Biochemist: The target is a methyltransferase FkbM domain-containing protein, possibly just one domain of it: MVDLNRFEKQIYCQNGEAGILEAIFRRIGTTNKFYVEFGSSFDGSECNTRFFREKRGWSGILMDAEAALPIIGKEFVTAENINFLFEKYKVPGEFDLLSIDIDGNDYWVWKALRAEYSPRVVVIEYNANVPVNRSAVVEYDPHFRWDDTDYYGASLLALTELAATKGYSLLGCESRGINAFFVRNDLVKDNFALRDIQEVYKPPRYEREGGGLGHHPSGRAMKNLR

The starting binder is a nanobody, numbered sequentially like the target: QVQLVESGGRLVQTGGSLRLSCAASGDTFSDLNMGWFRQAPGKEREFVAAISWSGRSTYYADSVAGRFTISRDNAKNTVALQMNSLKPEDTAIYYCAAVEAGTLTGEFDYWGQGTQVTVSS

Predicted structure:
């Protein structure tokens, strides 16, 4: 069993994602070295794909609602427009990496993506403030804006269940409890020994204003999926 | 290099229907993502609908979803907007717009002159 957290290296990313992703791709190889990232930041300086673009010869599509550079598509990504956007930018059906971090509708956007789009690896933000045994997601709102509380996105269990319907398996989470890593099922055999969700779940290990870990409670109920 | 000409705008009654058409010149139409925008007097231009270069993906503004349908005919180099259940709030100049697929600009580069739609009570 390979513990992906041992490979964490924060290289242009918010947390240890670059190292984890490099360890994953060392095992499964690459194909077209193509990525798509939602939430790349306004200038693409702190994101999950910059290391691969600058140091590993990858190319792809960056999207951000506040984009300030020509290399980044200025897009507010929703469940309604995700497939139009993939066609707009001519995203290939098969590619290496999808990174989703849009601060709220992450679950719904991934759910809406057509099955013809088949990234080999998905990194997606999960809501670590939700206990590992709870399958929950925010109600879909195409105008969603995060308010710095624990009301956003989806629990790790909800994302894992969604991933299973799309043919993906949970590999792990980075140590601060922000991003989860999924691999397409055909790439599991001979590359990874999957662990129980309870073993890979990471609680929030980031500080909030005023002390404590995780985000402030919103008082808003997330939708239980089961 | 791409020129867009809208047609079909006219006066209609509330609850009525209207079909707008946009003819594109040039032999790259099949590589264009197409959209419709509108601008009411004294207001900023707003998005209405878009259709991907392949025709497989469409996207609508909330205010028109379920009432308007965008379509394209690559053989005729046209894009259409079928507008049903029209409301006075739909009164505007409607613009056809285009952008080449695969560009990273995110904005539409080519614009028509517009066609007036007026919805009376």
């Amino acid at each position: 069993m390979v513990d992906l957290n041992r490979f964490e290296k924060q290289i242009y990313c918010q947390n240890g994602e670059a190292g984890i992703l490099e360890a994953i791709f060392r095992r499964i190889g690459t194909t077209n070295k193509f990525y798509v990232e939602f939430g790349s930041s306004f200038d693409g300086s702190e994101c999950n794909t910059r290391f691969f673009r600058e140091k590993r010869g990858w190319s792809g599509i960056l999207m951000d609602a506040e984009a300030a550079l020509p290399i980044i598509g200025k897009e507010f990504v929703t469940a309604e427009n995700i497939n139009f956007l993939f066609e707009k930018y001519k995203v290939p059906g098969e590619f290496d990496l999808l990174s989703i971090d849009i601060d709220g509708n992450d679950y719904w956007v991934w759910k809406a993506l057509r099955a013809e789009y088949s990234p080999r690896v998905v990194v997606i933000e999960y809501n670590a403030n939700v206990p590992v045994n709870r399958s929950a997601v925010v109600e879909y709102d195409p105008h969603f804006r995060w308010d710095d509380t624990d009301y956003y996105g989806a629990s790790l269990l909800a994302l894992t269940e969604l991933a299973a319907t799309k043919g993906y398996s949970l590999l792990g989470c980075e140590s601060r409890g922000i991003n989860a890593f999924f691999v397409r099922n055909d790439l599991v055999k001979d590359n990874f020994a999957l662990r129980d969700i309870q073993e890979v779940y990471k609680p929030p290990r980031y500080e909030r204003e005023g002390g404590g870990l995780g985000h402030h409670p919103s008082g808003r109920a997330m939708k239980n999926l089961r | 290099q791409v020129q867009l000409v809208e047609s079909g705008g006219r006066l209609v009654q509330t609850g009525g229907s209207l079909r707008l058409s946009c003819a594109a010149s040039g032999d790259t139409f099949s590589d264009l993502n197409m959209g419709w925008f509108r601008q009411a007097p004294g207001k900023e231009r707003e998005f209405v609908a878009a259709i991907s270069w392949s025709g497989r993906s469409t996207y609508y503004a909330d205010s028109v979803a379920g009432r308007f349908t965008i379509s394209r005919d690559n053989a005729k180099n046209t894009v259409a907007l079928q507008m049903n259940s029209l409301k006075p709030e739909d009164t505007a100049i409607y613009y056809c717009a285009a952008v080449e697929a695969g560009t990273l600009t995110g904005e539409f580069d080519y614009w028509g002159q517009g066609t007036q739609v007026t919805v009376s009570s």

Structural biologist: Every structure here is modelled, and every binding effect is predicted rather than measured.

Biochemist: The first trial makes binder edits S54→G in CDR2, and G102→F and G106→S in CDR3. S54 hydrogen-bonds to target E87, and both glycine backbones to target K88. Does this variant bind less well than the start, our reference?

Structural biologist: Yes, it is predicted to bind far less well. No reliable complex emerges, so I cannot assign blame. Losing the serine hydroxyl or the glycines' flexibility could each matter.

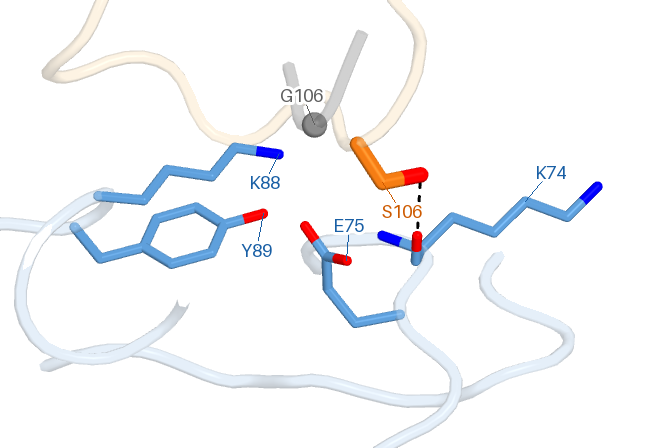
Binder edit G106→S near target K74, E75, K88 and Y89, with the old side chain gray, the new one orange and target residues blue. These views use one predicted model apiece and draw its polar contacts as dashes; the description keeps to bonds found in a majority of the models.

Biochemist: Consider A101→D, G106→Q and E107→D in CDR3. A101 rests against target K90, while G106 bonds to target K88 and E107 grazes it. Do they raise, lower or preserve binding?

Structural biologist: They lower predicted binding sharply, leaving no trustworthy contacts to explain why. Adding an acid near a target lysine is evidently no guarantee.

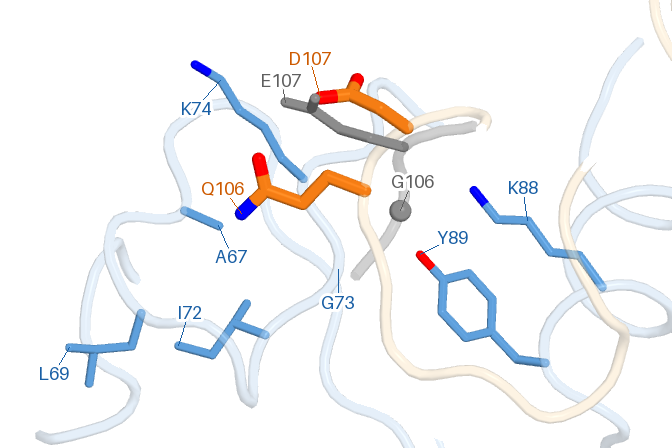
Binder edits G106→Q and E107→D, with target residues including I72, K74, K88 and Y89.

Biochemist: In CDR1, N33 lies against target K88. Does N33→H make the binder stick better?

Structural biologist: No, predicted binding is much worse, and the binder's placement becomes uncertain. The rigid ring may fit poorly beside that lysine.

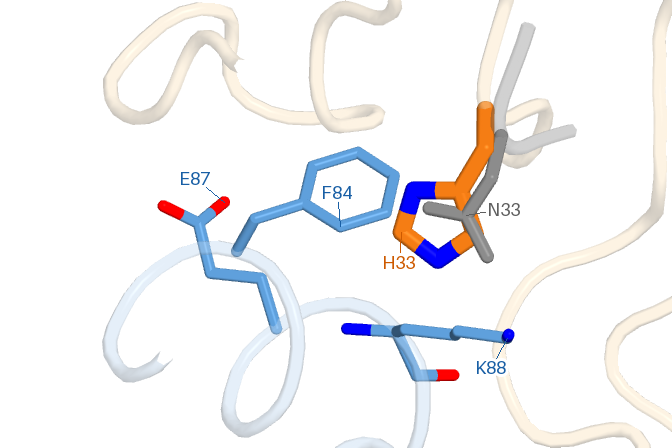
Binder edit N33→H with target F84, E87 and K88.

Biochemist: Next come D31→K, N33→E and T103→V. Besides N33's contact with target K88, D31 in CDR1 brushes target K90, and T103 in CDR3 brushes target Y89. Should this set be avoided?

Structural biologist: Yes, predicted binding drops. E33 meets target F84 and K88, V103 stays peripheral, and K31 finds no lasting partner. Other contacts shift: the bond to target K88 passes from binder G106 to T105, and binder W53 leaves target K90. K31 may repel that lysine, though no edit is isolated.

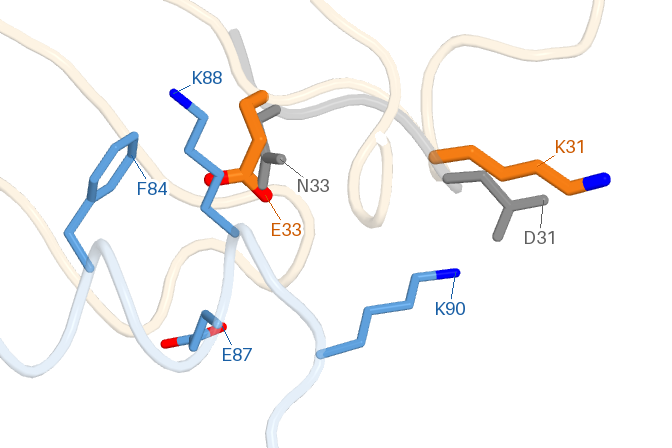
Binder edits N33→E and D31→K with target F84, E87, K88 and K90.

Biochemist: R56 in CDR2 forms a salt bridge with target E116 and a backbone bond to the similarly charged target R114. L104 in CDR3 skims target I61, P70 through G73, and Y89. Does R56→I with L104→P bind less well than the reference?

Structural biologist: No, about as well in the prediction, so the reference stays. Both new residues touch the target only lightly. Relief of charge repulsion may offset the lost salt bridge.

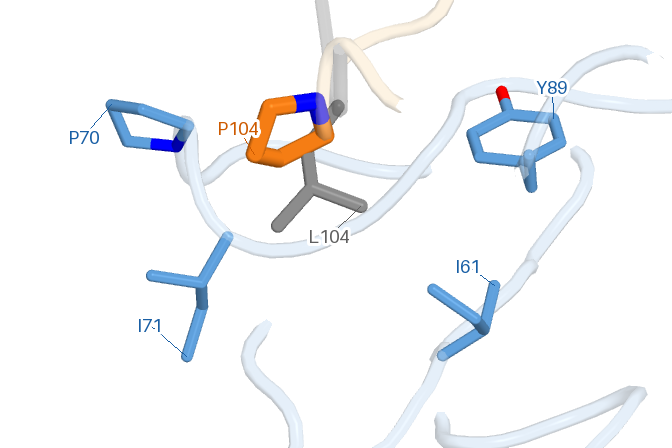
Binder edit L104→P with target I61, P70, I71 and Y89.

Biochemist: Consider S52→G with T103→I. S52 in CDR2 contacts target F84 and hydrogen-bonds to target E87, while T103 just reaches target Y89. Does binding rise, fall or hold?

Structural biologist: Predicted binding rises, and this becomes the reference. G52 makes little contact, but the backbones of binder W53, S54 and G55 now bond to target E87. Removing the side chain probably lets the loop cup the carboxylate with its amide groups. I103 remains marginal, although the pair's effects are not separated.

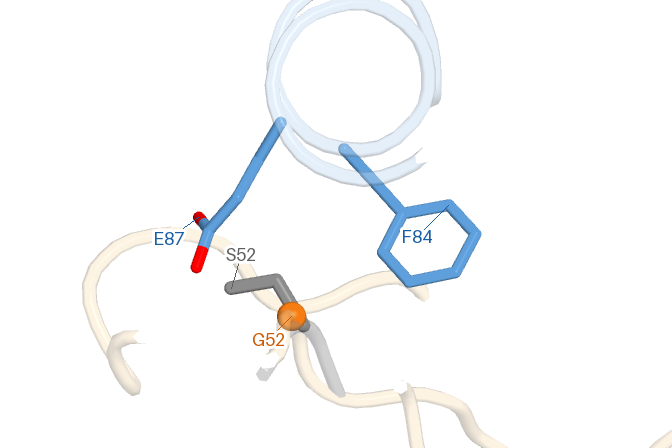
Binder edit S52→G with target F84 and E87.

Biochemist: In CDR2, S57 hydrogen-bonds to target N83, E87 and R114, and Y59 covers target E80, N81 and F84. Binder G106 now grazes target E75, K88 and Y89. Do S57→E, Y59→S and G106→Q improve the grip?

Structural biologist: No, predicted binding worsens. E57 gains a salt bridge with target R114 but sits close to target E87, which loses its bond to binder G55. S59 keeps only target F84, and Q106 reaches target I72 and K74. Repulsion between the acids is one plausible cause.

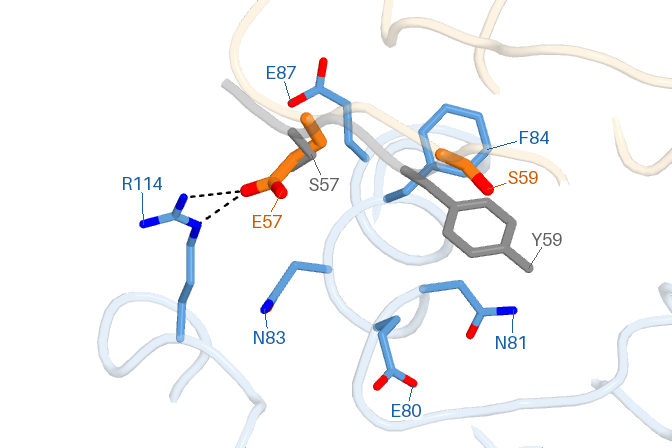
Binder edits S57→E and Y59→S with target E80, N81, N83, F84, E87 and R114.

Biochemist: Binder G102 bonds backbone to backbone with target K88. Should G102→L be avoided?

Structural biologist: Yes, predicted binding falls steeply. Yet L102 settles against target Y89 and K90, and binder D31 gains a salt bridge to that lysine, so added contacts can mislead. The backbone bond disappears and may require glycine, which also fits the earlier variant containing G102→F.

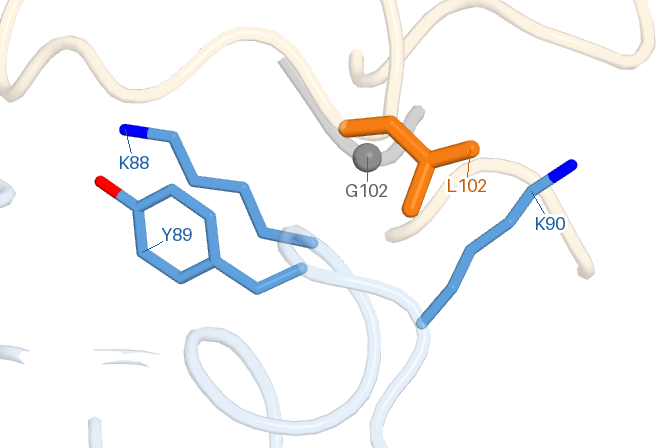
Binder edit G102→L with target K88, Y89 and K90.

Biochemist: Binder G52 has only glancing contact with target F84 and E87. Is G52→D likely to strengthen binding?

Structural biologist: No, it is predicted to weaken it greatly, with no dependable docking arrangement. Aspartate would probably crowd the loop and repel target E87.

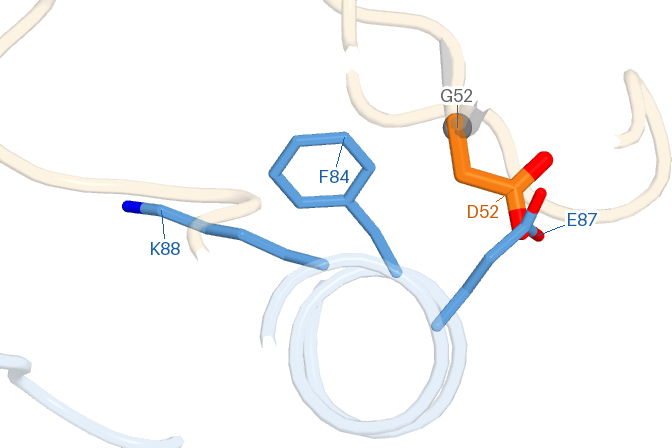
Binder edit G52→D, overlaid on the earlier design's pose, with target F84, E87 and K88.

Biochemist: Take G52→F, Y59→R and G106→P, at the binder positions facing target E87, N81 and K88 respectively. Does this variant bind less well than the reference?

Structural biologist: Yes, far less well by prediction, and its placement is unresolved. Bulk at 52 could obstruct the loop, but the arginine or the backbone-restricting proline could also contribute.

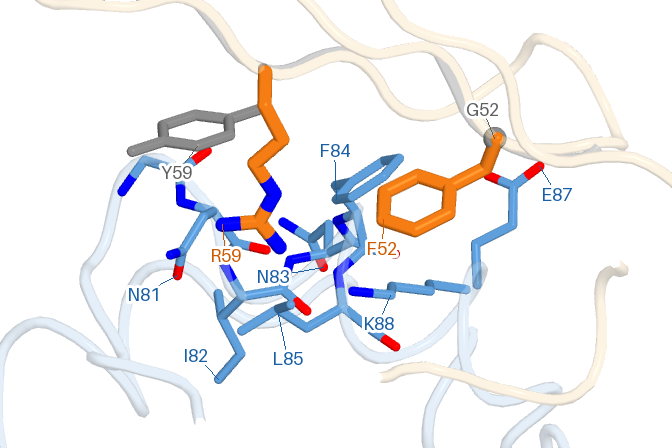
Binder edits Y59→R and G52→F, overlaid on the earlier design's pose, with target residues including E80, N81, F84 and E87.

Biochemist: Consider Y59→T alone, replacing the ring lying on target E80, N81 and F84. Does it raise, lower or preserve binding?

Structural biologist: It raises predicted binding and joins the reference. T59 still contacts target N81 and F84 and hydrogen-bonds to target E80's backbone, while binder T105 gains contact with target P70. Threonine seems to combine a well-placed hydroxyl with packing that serine supplies less well.

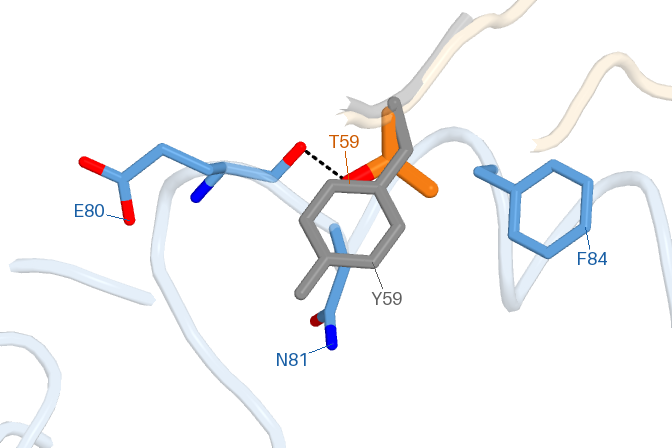
Binder edit Y59→T with target E80, N81 and F84.

Biochemist: Binder S54 bonds to target E87, while V99 and I103 in CDR3 lightly touch target K88 and Y89 respectively. Do S54→T, V99→I and I103→T make the binder stick better?

Structural biologist: Yes, predicted binding improves, and all three enter the reference. T54 keeps the bonds and adds packing on target E87, I99 presses against target K88, and the restored T103 stays marginal. These gains may outweigh binder L104 leaving target I71 and binder T105 losing a bond to target Y89.

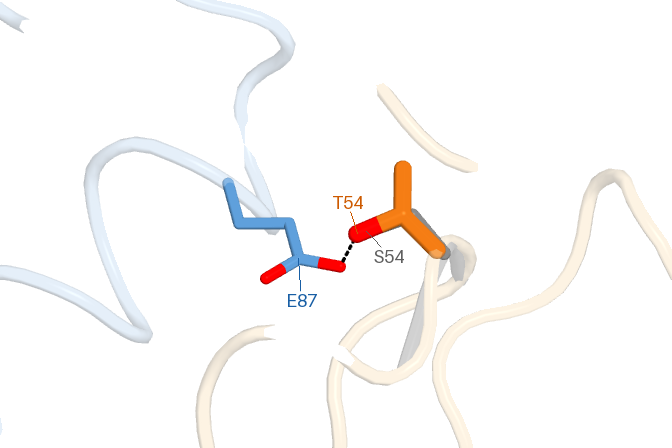
Binder edit S54→T with target E87.

Biochemist: Binder T54 both bonds to and leans on target E87. Should the reversal T54→S be avoided?

Structural biologist: Not necessarily; it is predicted to be neutral, and the reference keeps T54. Serine retains the hydrogen bonds, so the methyl seems dispensable. The preceding gain therefore probably comes from V99→I, I103→T or both.

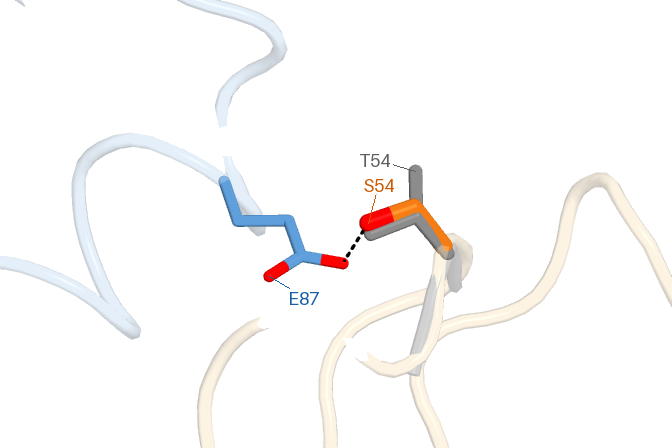
Binder edit T54→S with target E87.

Biochemist: F108 in CDR3 only brushes target K88. Is F108→L likely to strengthen binding?

Structural biologist: No, it is expected to weaken it. L108 has no stable target contact, and binder I99, L104 and T105 lose interactions with target K88, G73 and P70 respectively. The ring probably braces CDR3.

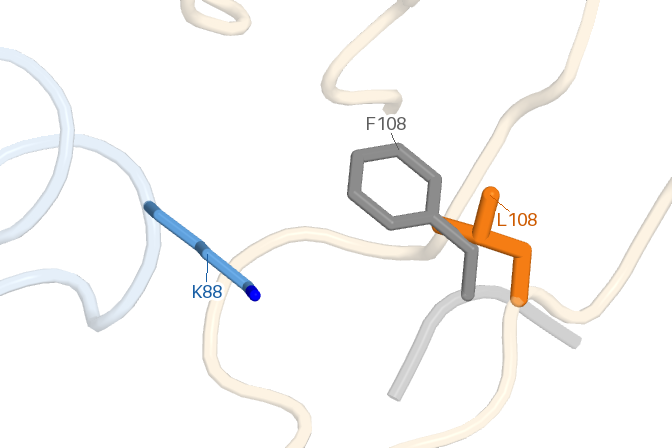
Binder edit F108→L with target K88.

Biochemist: Which design comes out best overall?

Structural biologist: The one carrying S52→G, S54→T, Y59→T and V99→I, with a confidently modelled interface and far better predicted binding than the start: QVQLVESGGRLVQTGGSLRLSCAASGDTFSDLNMGWFRQAPGKEREFVAAIGWTGRSTTYADSVAGRFTISRDNAKNTVALQMNSLKPEDTAIYYCAAIEAGTLTGEFDYWGQGTQVTVSS

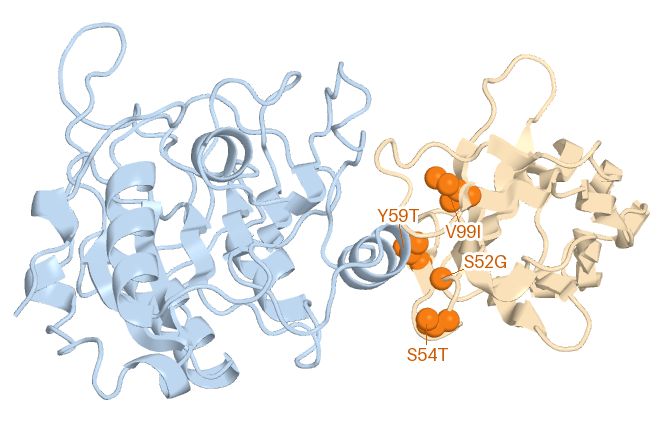
The final complex, with the target pale blue, the binder pale orange and side chains differing from the start as orange spheres.

Biochemist: So what does this target want from a binder?

Structural biologist: The predictions favor a CDR2 wrapped around target E87, with glycine at binder position 52, serine or threonine at 54, and serine at 57. Threonine at 59 suits the target's E80, N81 and F84 patch. Around target K88, they favor binder N33, G102 and probably I99, with aromatic F108 as support. Binder positions 56 and 104 look more tolerant.

They disfavor aspartate at 52, histidine at 33, and leucine at 102 or 108. Bulk at 52, an acid at 57 and replacing G106 also look risky, though that evidence comes only from combined edits.